Biochemist: The target is thioredoxin from Nitrospirota: MIPEATDHSFDRIIENSPTPVLVEFWSPTCRNCRALLYELDRLSEERGDEIAIYKMDVTENYQIPAEYEISSLPALALFSKGKFVQFIGGMGKKSAIESAVQKALALRERSGRHFITDRTK

The starting minibinder is: RLEEIYRRIAEPFAGGEAAKQDGKRYARRYVAGELSADEVIEKAAEVSPELREEIIRIIRELQ

Predicted starting complex, target first:
Amino acid sequence: MIPEATDHSFDRIIENSPTPVLVEFWSPTCRNCRALLYELDRLSEERGDEIAIYKMDVTENYQIPAEYEISSLPALALFSKGKFVQFIGGMGKKSAIESAVQKALALRERSGRHFITDRTK
Amino acid sequence: RLEEIYRRIAEPFAGGEAAKQDGKRYARRYVAGELSADEVIEKAAEVSPELREEIIRIIRELQ
């Protein structure tokens, strides 16, 4: 169910998506990665119209994983409106993932209508 | 070449961690010939003024 992203398709996927995008960096031999993919498949079934979910196999793709400095698996990256938002941590069941994504997107929208630098920081 | 650009973007940059990642992606696409200088500058400006200025400096130095 969850489609693949590759070094060649990644930029198009991120830039052309009308919804936020989740990308799981994974490998076939990683059990925790496969468990996360199972939860993401559930999320896609329930909210596929609101969020696009992809997987990238780090044994077959090298450029994008290196660019995002992927050093441990699984890693789950969130993108919105063609821009990187953050890595999603603390992943467990589908509902925890969903809550973390919704929180991350809400913080981005509240903190910046134009994504400008906060001069108090 | 690309590693050098990534290092420069990662140095003191006021735009935050997310802007650094987008900057790396735009620079990669410029070096690969997928985006023109004008296109990459426009995309960087949509992220932040700081990223736009840094991208302009990088492009100028690569030419």

Structural biologist: Every structure and outcome here comes from computational prediction, with nothing measured in an assay.

Biochemist: With the starting design as the baseline, what do the binder swaps Y6N and R25K do?

Structural biologist: They are expected to hurt badly. In helix 1, Y6 hydrogen-bonds to target E67. In helix 2, R25 rests against target F10, forms salt bridges with D11 and E15, and hydrogen-bonds to the G82 backbone. The mutant has no reliable placement. Lysine keeps the charge, but probably cannot reach as many partners as arginine's broad guanidinium group.

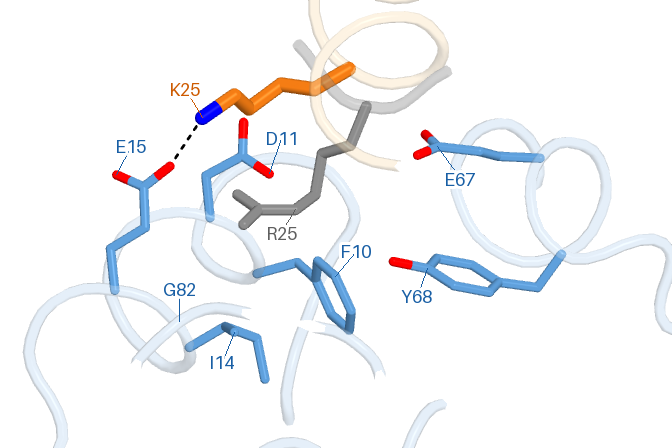
R25K near target F10, D11 and E15, with the old side chain gray, the new one orange and target residues blue. Throughout, dashed lines are the polar contacts of just the one model drawn; a bond that most other predictions lack is treated as absent in the text.

Biochemist: What about R25I with E46D?

Structural biologist: Again the pair is expected to hurt greatly, leaving the binding mode uncertain. Isoleucine cannot supply R25's salt bridges or side-chain hydrogen bond. E46, in helix 3, only grazes target K83, so I suspect the arginine's loss matters more.

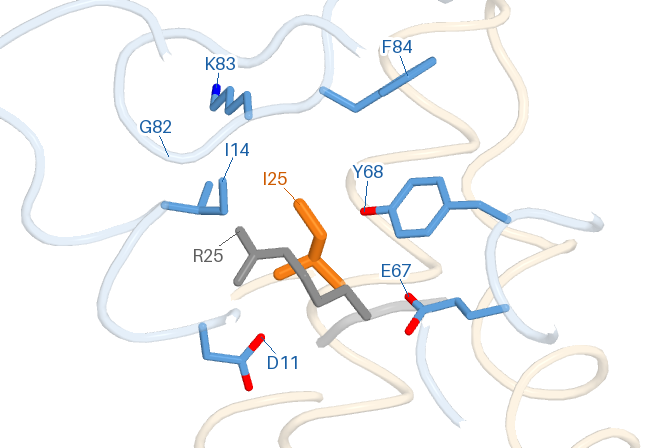
R25I with target D11, I14, Y68 and G82.

Biochemist: And A14P with Y26L?

Structural biologist: Little change is expected, and the baseline stays. Binder position 14, in helix 1, has no consistent target contact as alanine or proline. Leucine loses only Y26's faint touch on target G82.

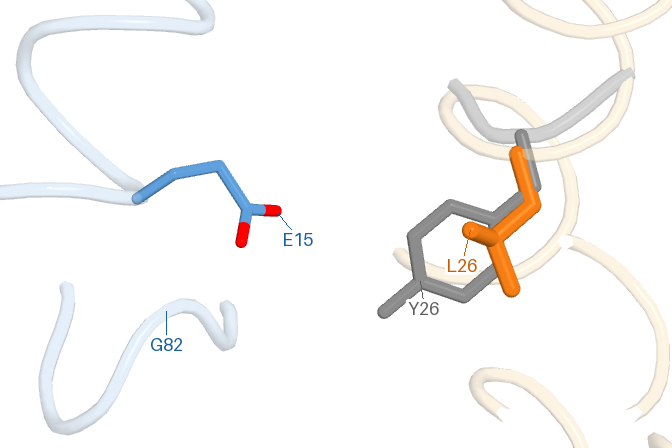
Y26L beside target E15 and G82.

Biochemist: How does A14I with E34L fare?

Structural biologist: It is expected to hurt a great deal, and no dependable pose emerges. The contacts don't explain this: binder A14 has no lasting partner, and removing the loop residue E34 should, if anything, ease repulsion from target D11.

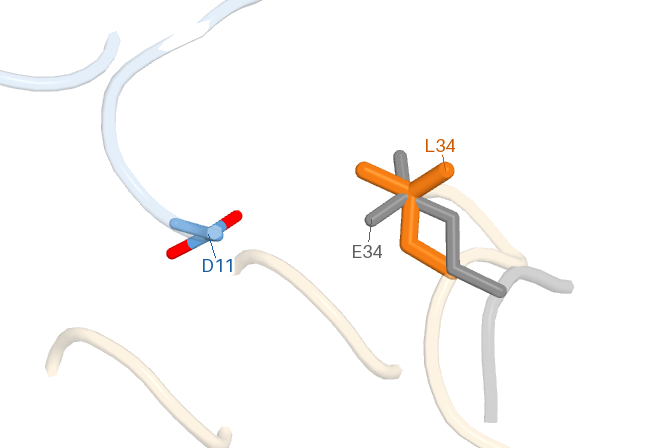
E34L near target D11, overlaid on the baseline pose.

Biochemist: What happens with Q21K and R29F?

Structural biologist: Expect them to hurt severely, with the binder's position unresolved. Both lie in helix 2. Q21 lies against target Y68 and F84, an aromatic patch that may disfavor a charge. R29 forms salt bridges with target D11 and E15, which phenylalanine cannot replace.

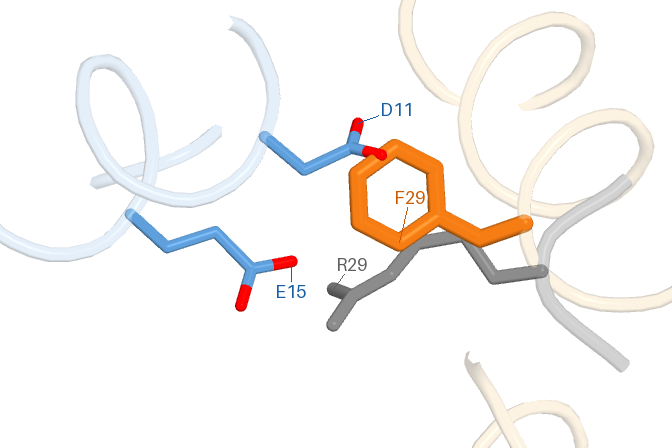
R29F near target D11 and E15, overlaid on the baseline pose.

Biochemist: Suppose we take A14E and R28H.

Structural biologist: That mutant is expected to hurt substantially and lacks a trustworthy pose. Binder A14 is off the interface, but R28, in helix 2, pairs with target D11 and E67 and leans on Q63. Histidine, shorter and mostly neutral, probably cannot span both acids.

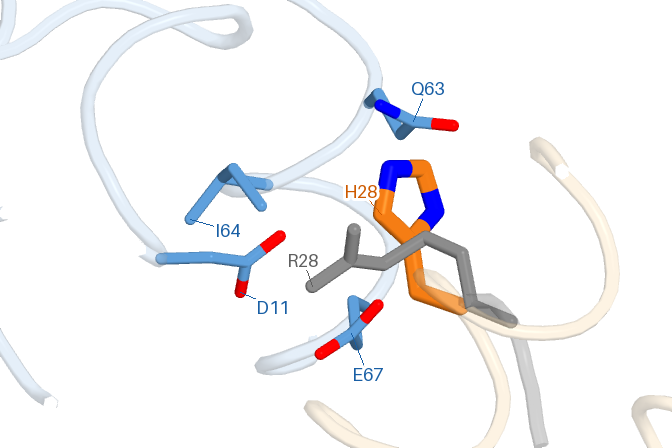
R28H among target D11, Q63 and E67, overlaid on the baseline pose.

Biochemist: How about A18K and Q21D?

Structural biologist: Together they are expected to hurt heavily, with no clear docking arrangement. A18, in helix 2, just brushes target F84 and V85. Aspartate at 21 would bring a short, charged side chain to target Y68 and F84, plausibly a poor match.

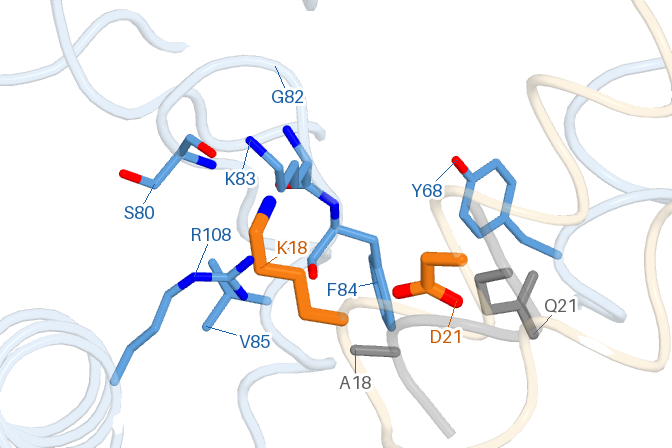
Q21D and A18K near target Y68, F84 and V85, overlaid on the baseline pose.

Biochemist: What is the prediction for Y26Q with R29K?

Structural biologist: It is expected to hurt, though less drastically, and the pose is again uncertain. Binder Y26 hardly meets the target. Lysine at 29 stays positive but may not engage target D11 and E15 together as arginine does.

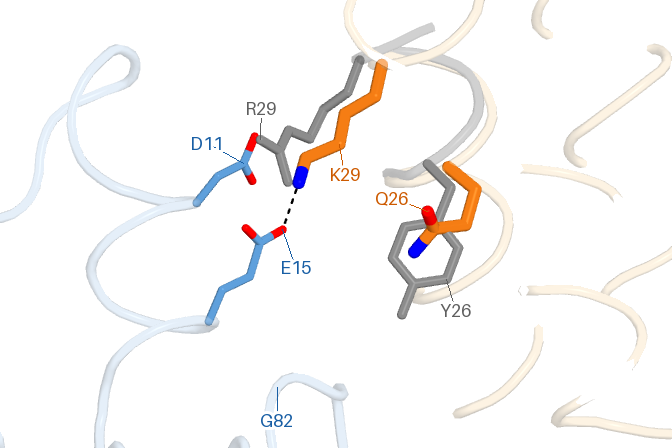
R29K and Y26Q with target D11, E15 and G82.

Biochemist: And R28V with V47I?

Structural biologist: These are expected to hurt sharply, yielding no convincing complex. Valine lacks the charge and length behind R28's salt bridges to target D11 and E67. V47, in helix 3, sits against target K83, and isoleucine there seems the milder change.

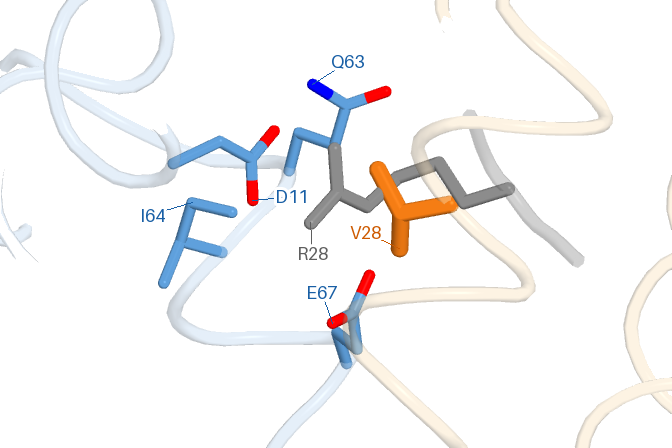
R28V near target D11, Q63 and E67, overlaid on the baseline pose.

Biochemist: What do R25L and K43E give?

Structural biologist: A mutant expected to hurt badly, with no settled placement. Leucine cannot keep R25's polar network, and helix 3 trades K43's salt bridge with target E15 for a like charge. Both swaps weaken the electrostatic match to that acid.

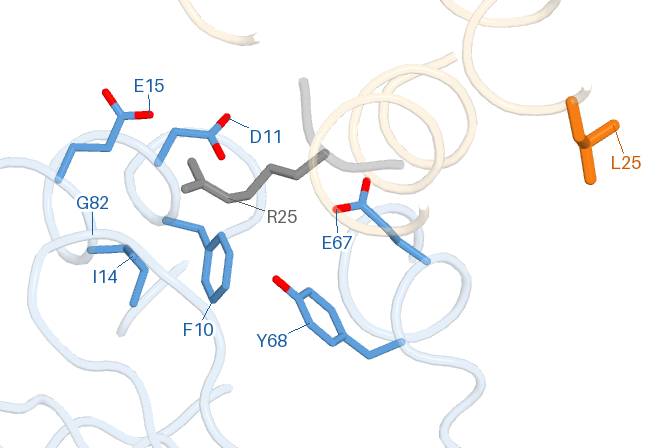
R25L near target F10, D11 and E15, overlaid on the baseline pose.

Biochemist: What if R25K comes with Y6H?

Structural biologist: That too is expected to hurt greatly, and the pose is unreliable. Histidine may fall short of target E67, which Y6 reaches. Both R25K mutants suggest that charge alone is insufficient at 25, although both also change Y6.

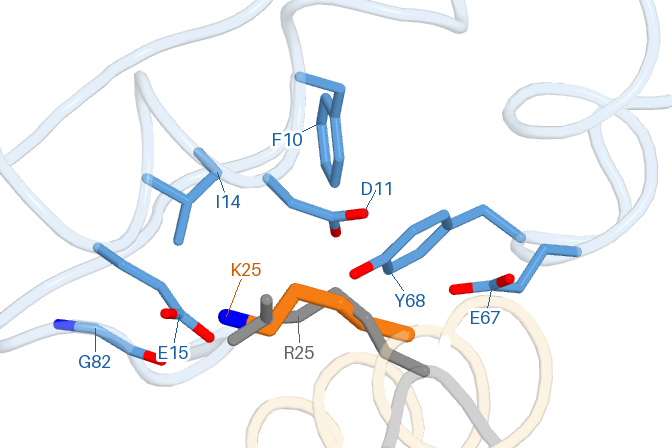
R25K among target D11, E15 and G82, overlaid on the baseline pose.

Biochemist: How do D22K and E46Y turn out?

Structural biologist: They are expected to hurt severely, leaving the docking in doubt. D22, in helix 2, nestles against target K83 and F84 and hydrogen-bonds to the F84 backbone. Lysine cannot accept that bond and brings positive charge toward K83, while E46Y removes another nearby acid.

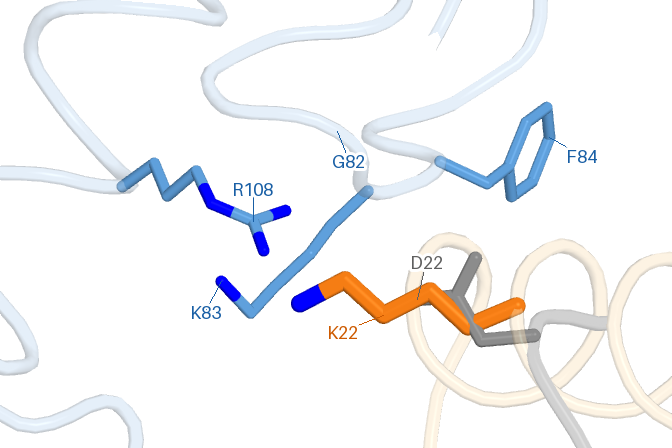
D22K beside target K83 and F84, overlaid on the baseline pose.

Biochemist: And D22E with K43S?

Structural biologist: This pair is expected to hurt, more moderately. Glutamate keeps the backbone bond to target F84 and the contact with K83, but stops packing against F84. Serine gives up K43's salt bridge to target E15. Binder Y6 also leaves target E67, and R25 leaves F10, so the longer acid may disturb the fit.

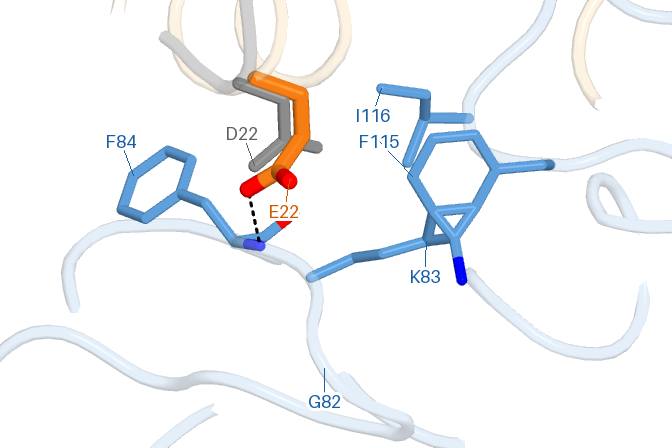
D22E with target G82, K83 and F84.

Biochemist: What about G16Y and Q21L?

Structural biologist: They are expected to help greatly, and this mutant becomes the baseline. The loop glycine has no steady partner, whereas Y16 packs against and hydrogen-bonds to target R119. L21 keeps glutamine's contacts with target Y68 and F84 and adds E69; a hydrophobic side chain plausibly suits those rings better.

The binder also shifts. Its D22 and R25 gain hydrogen bonds to target Y68, and R25 packs against that ring, while Y6 and the K24 backbone-directed bond let go of target E67. Neither swap can be credited alone.

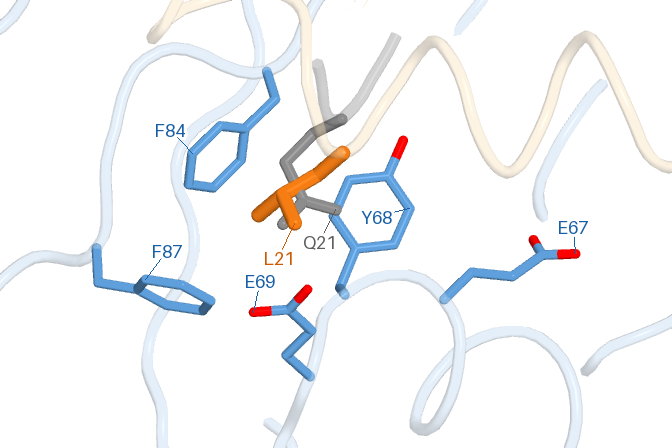
Q21L with target Y68, E69 and F84.

Biochemist: On that baseline, what do K43H and V47F do?

Structural biologist: They are expected to hurt. Histidine merely skims target E15, where K43 makes a salt bridge. V47 now only grazes target F115, while phenylalanine packs against K83. Binder R25 gains contact with target D11 and R29 pairs with E15, but these gains apparently don't compensate.

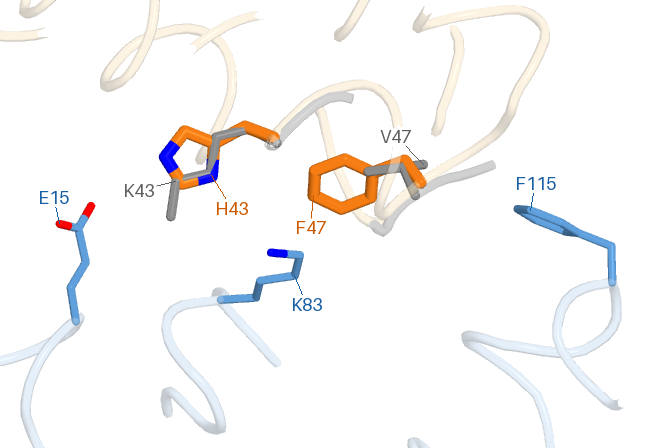
V47F and K43H near target E15, K83 and F115.

Biochemist: How does Y16Q with R28E compare?

Structural biologist: It is expected to hurt a great deal, with no credible pose. Glutamine removes the ring that rests on target R119. R28E replaces a salt bridge to target E67 with likely repulsion, consistent with the earlier mutants lacking this arginine.

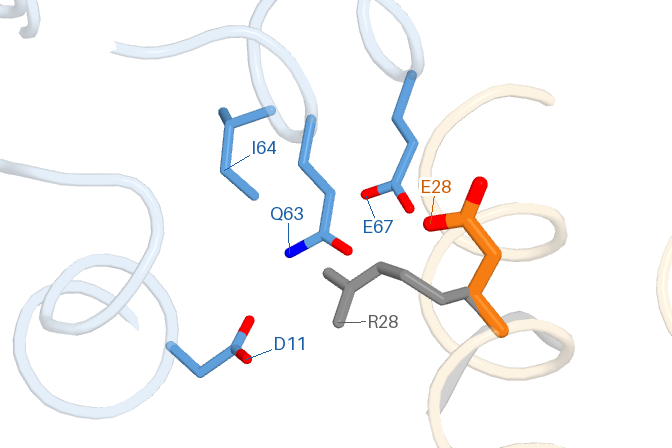
R28E near target D11, Q63 and E67, overlaid on the baseline pose.

Biochemist: And E17D with D22G?

Structural biologist: Expect these to hurt heavily, with the placement undetermined. Binder E17, in helix 2, has no persistent target contact. Glycine at 22 removes the side chain that hydrogen-bonds to target Y68 and the F84 backbone, and may also loosen the helix.

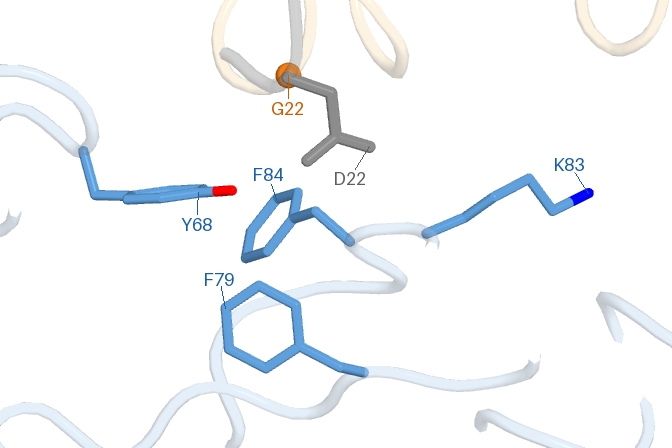
D22G beside target Y68, K83 and F84.

Biochemist: What comes of A18K with K20R?

Structural biologist: They are expected to help, giving a new baseline. In helix 2, K20 hardly reaches target E69, but arginine forms a salt bridge with it. K18 adds only a light touch on target S111 to alanine's on F84, and binder Y16 stops packing against target R119. The salt bridge is the likelier cause, though untested alone. A18K's presence here also casts suspicion on Q21D in their earlier pairing.

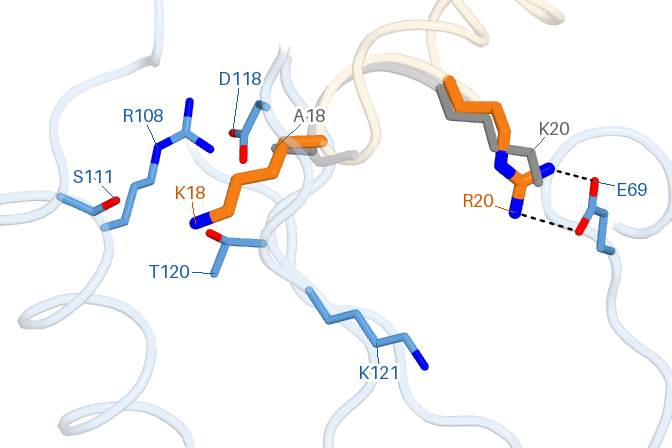
A18K and K20R with target E69, R108 and S111.

Biochemist: What about L21G and R25Q?

Structural biologist: They are expected to hurt badly, so the baseline stands. Glycine gives up leucine's packing against target Y68, E69 and F84, just brushing E67 and Y68. Q25 contacts target D11 and keeps the Y68 hydrogen bond, but loses both salt bridges, the G82 bond and the aromatic packing. Binder E46 also loses a salt bridge to target K83.

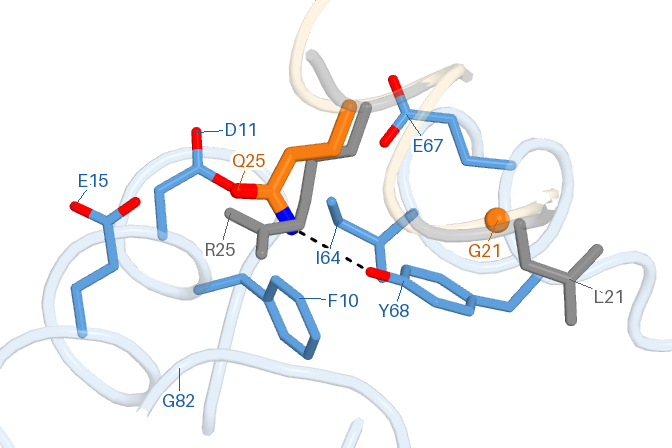
R25Q and L21G among target D11, E15, Y68 and G82.

Biochemist: Which design comes out best overall?

Structural biologist: The one carrying G16Y, A18K, K20R and Q21L, predicted to be far better than the start, with a confidently modelled interface: RLEEIYRRIAEPFAGYEKARLDGKRYARRYVAGELSADEVIEKAAEVSPELREEIIRIIRELQ

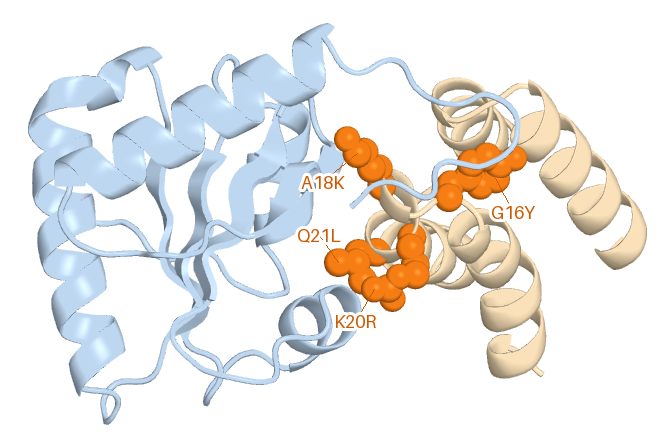
The final complex, with the target pale blue, the binder pale orange and side chains that differ from the start as orange spheres.

Biochemist: So what does this target want from a binder?

Structural biologist: The predictions favor an interface carried by helix 2, with long, positive side chains facing the target's acids. Binder R25 and R29 engage target D11 and E15, R28 engages D11 and E67, and R20 and K24 meet E69. R25 is the best connected, also reaching target F10, Y68 and the G82 backbone. From helix 3, K43 pairs with target E15 and E46 with K83.

Beside these charges, they favor hydrophobic leucine at 21 against target Y68 and F84, and a short aspartate at 22 bonding to Y68 and the F84 backbone. Tyrosine at 16 accompanies the largest gain, though its own share is uncertain.

They disfavor replacing arginine at 25, 28 or 29, even with lysine at 25 or 29, along with charge or glycine at 21, and departures from D22 or K43. Since every mutant carries two swaps, each single-position preference remains an inference.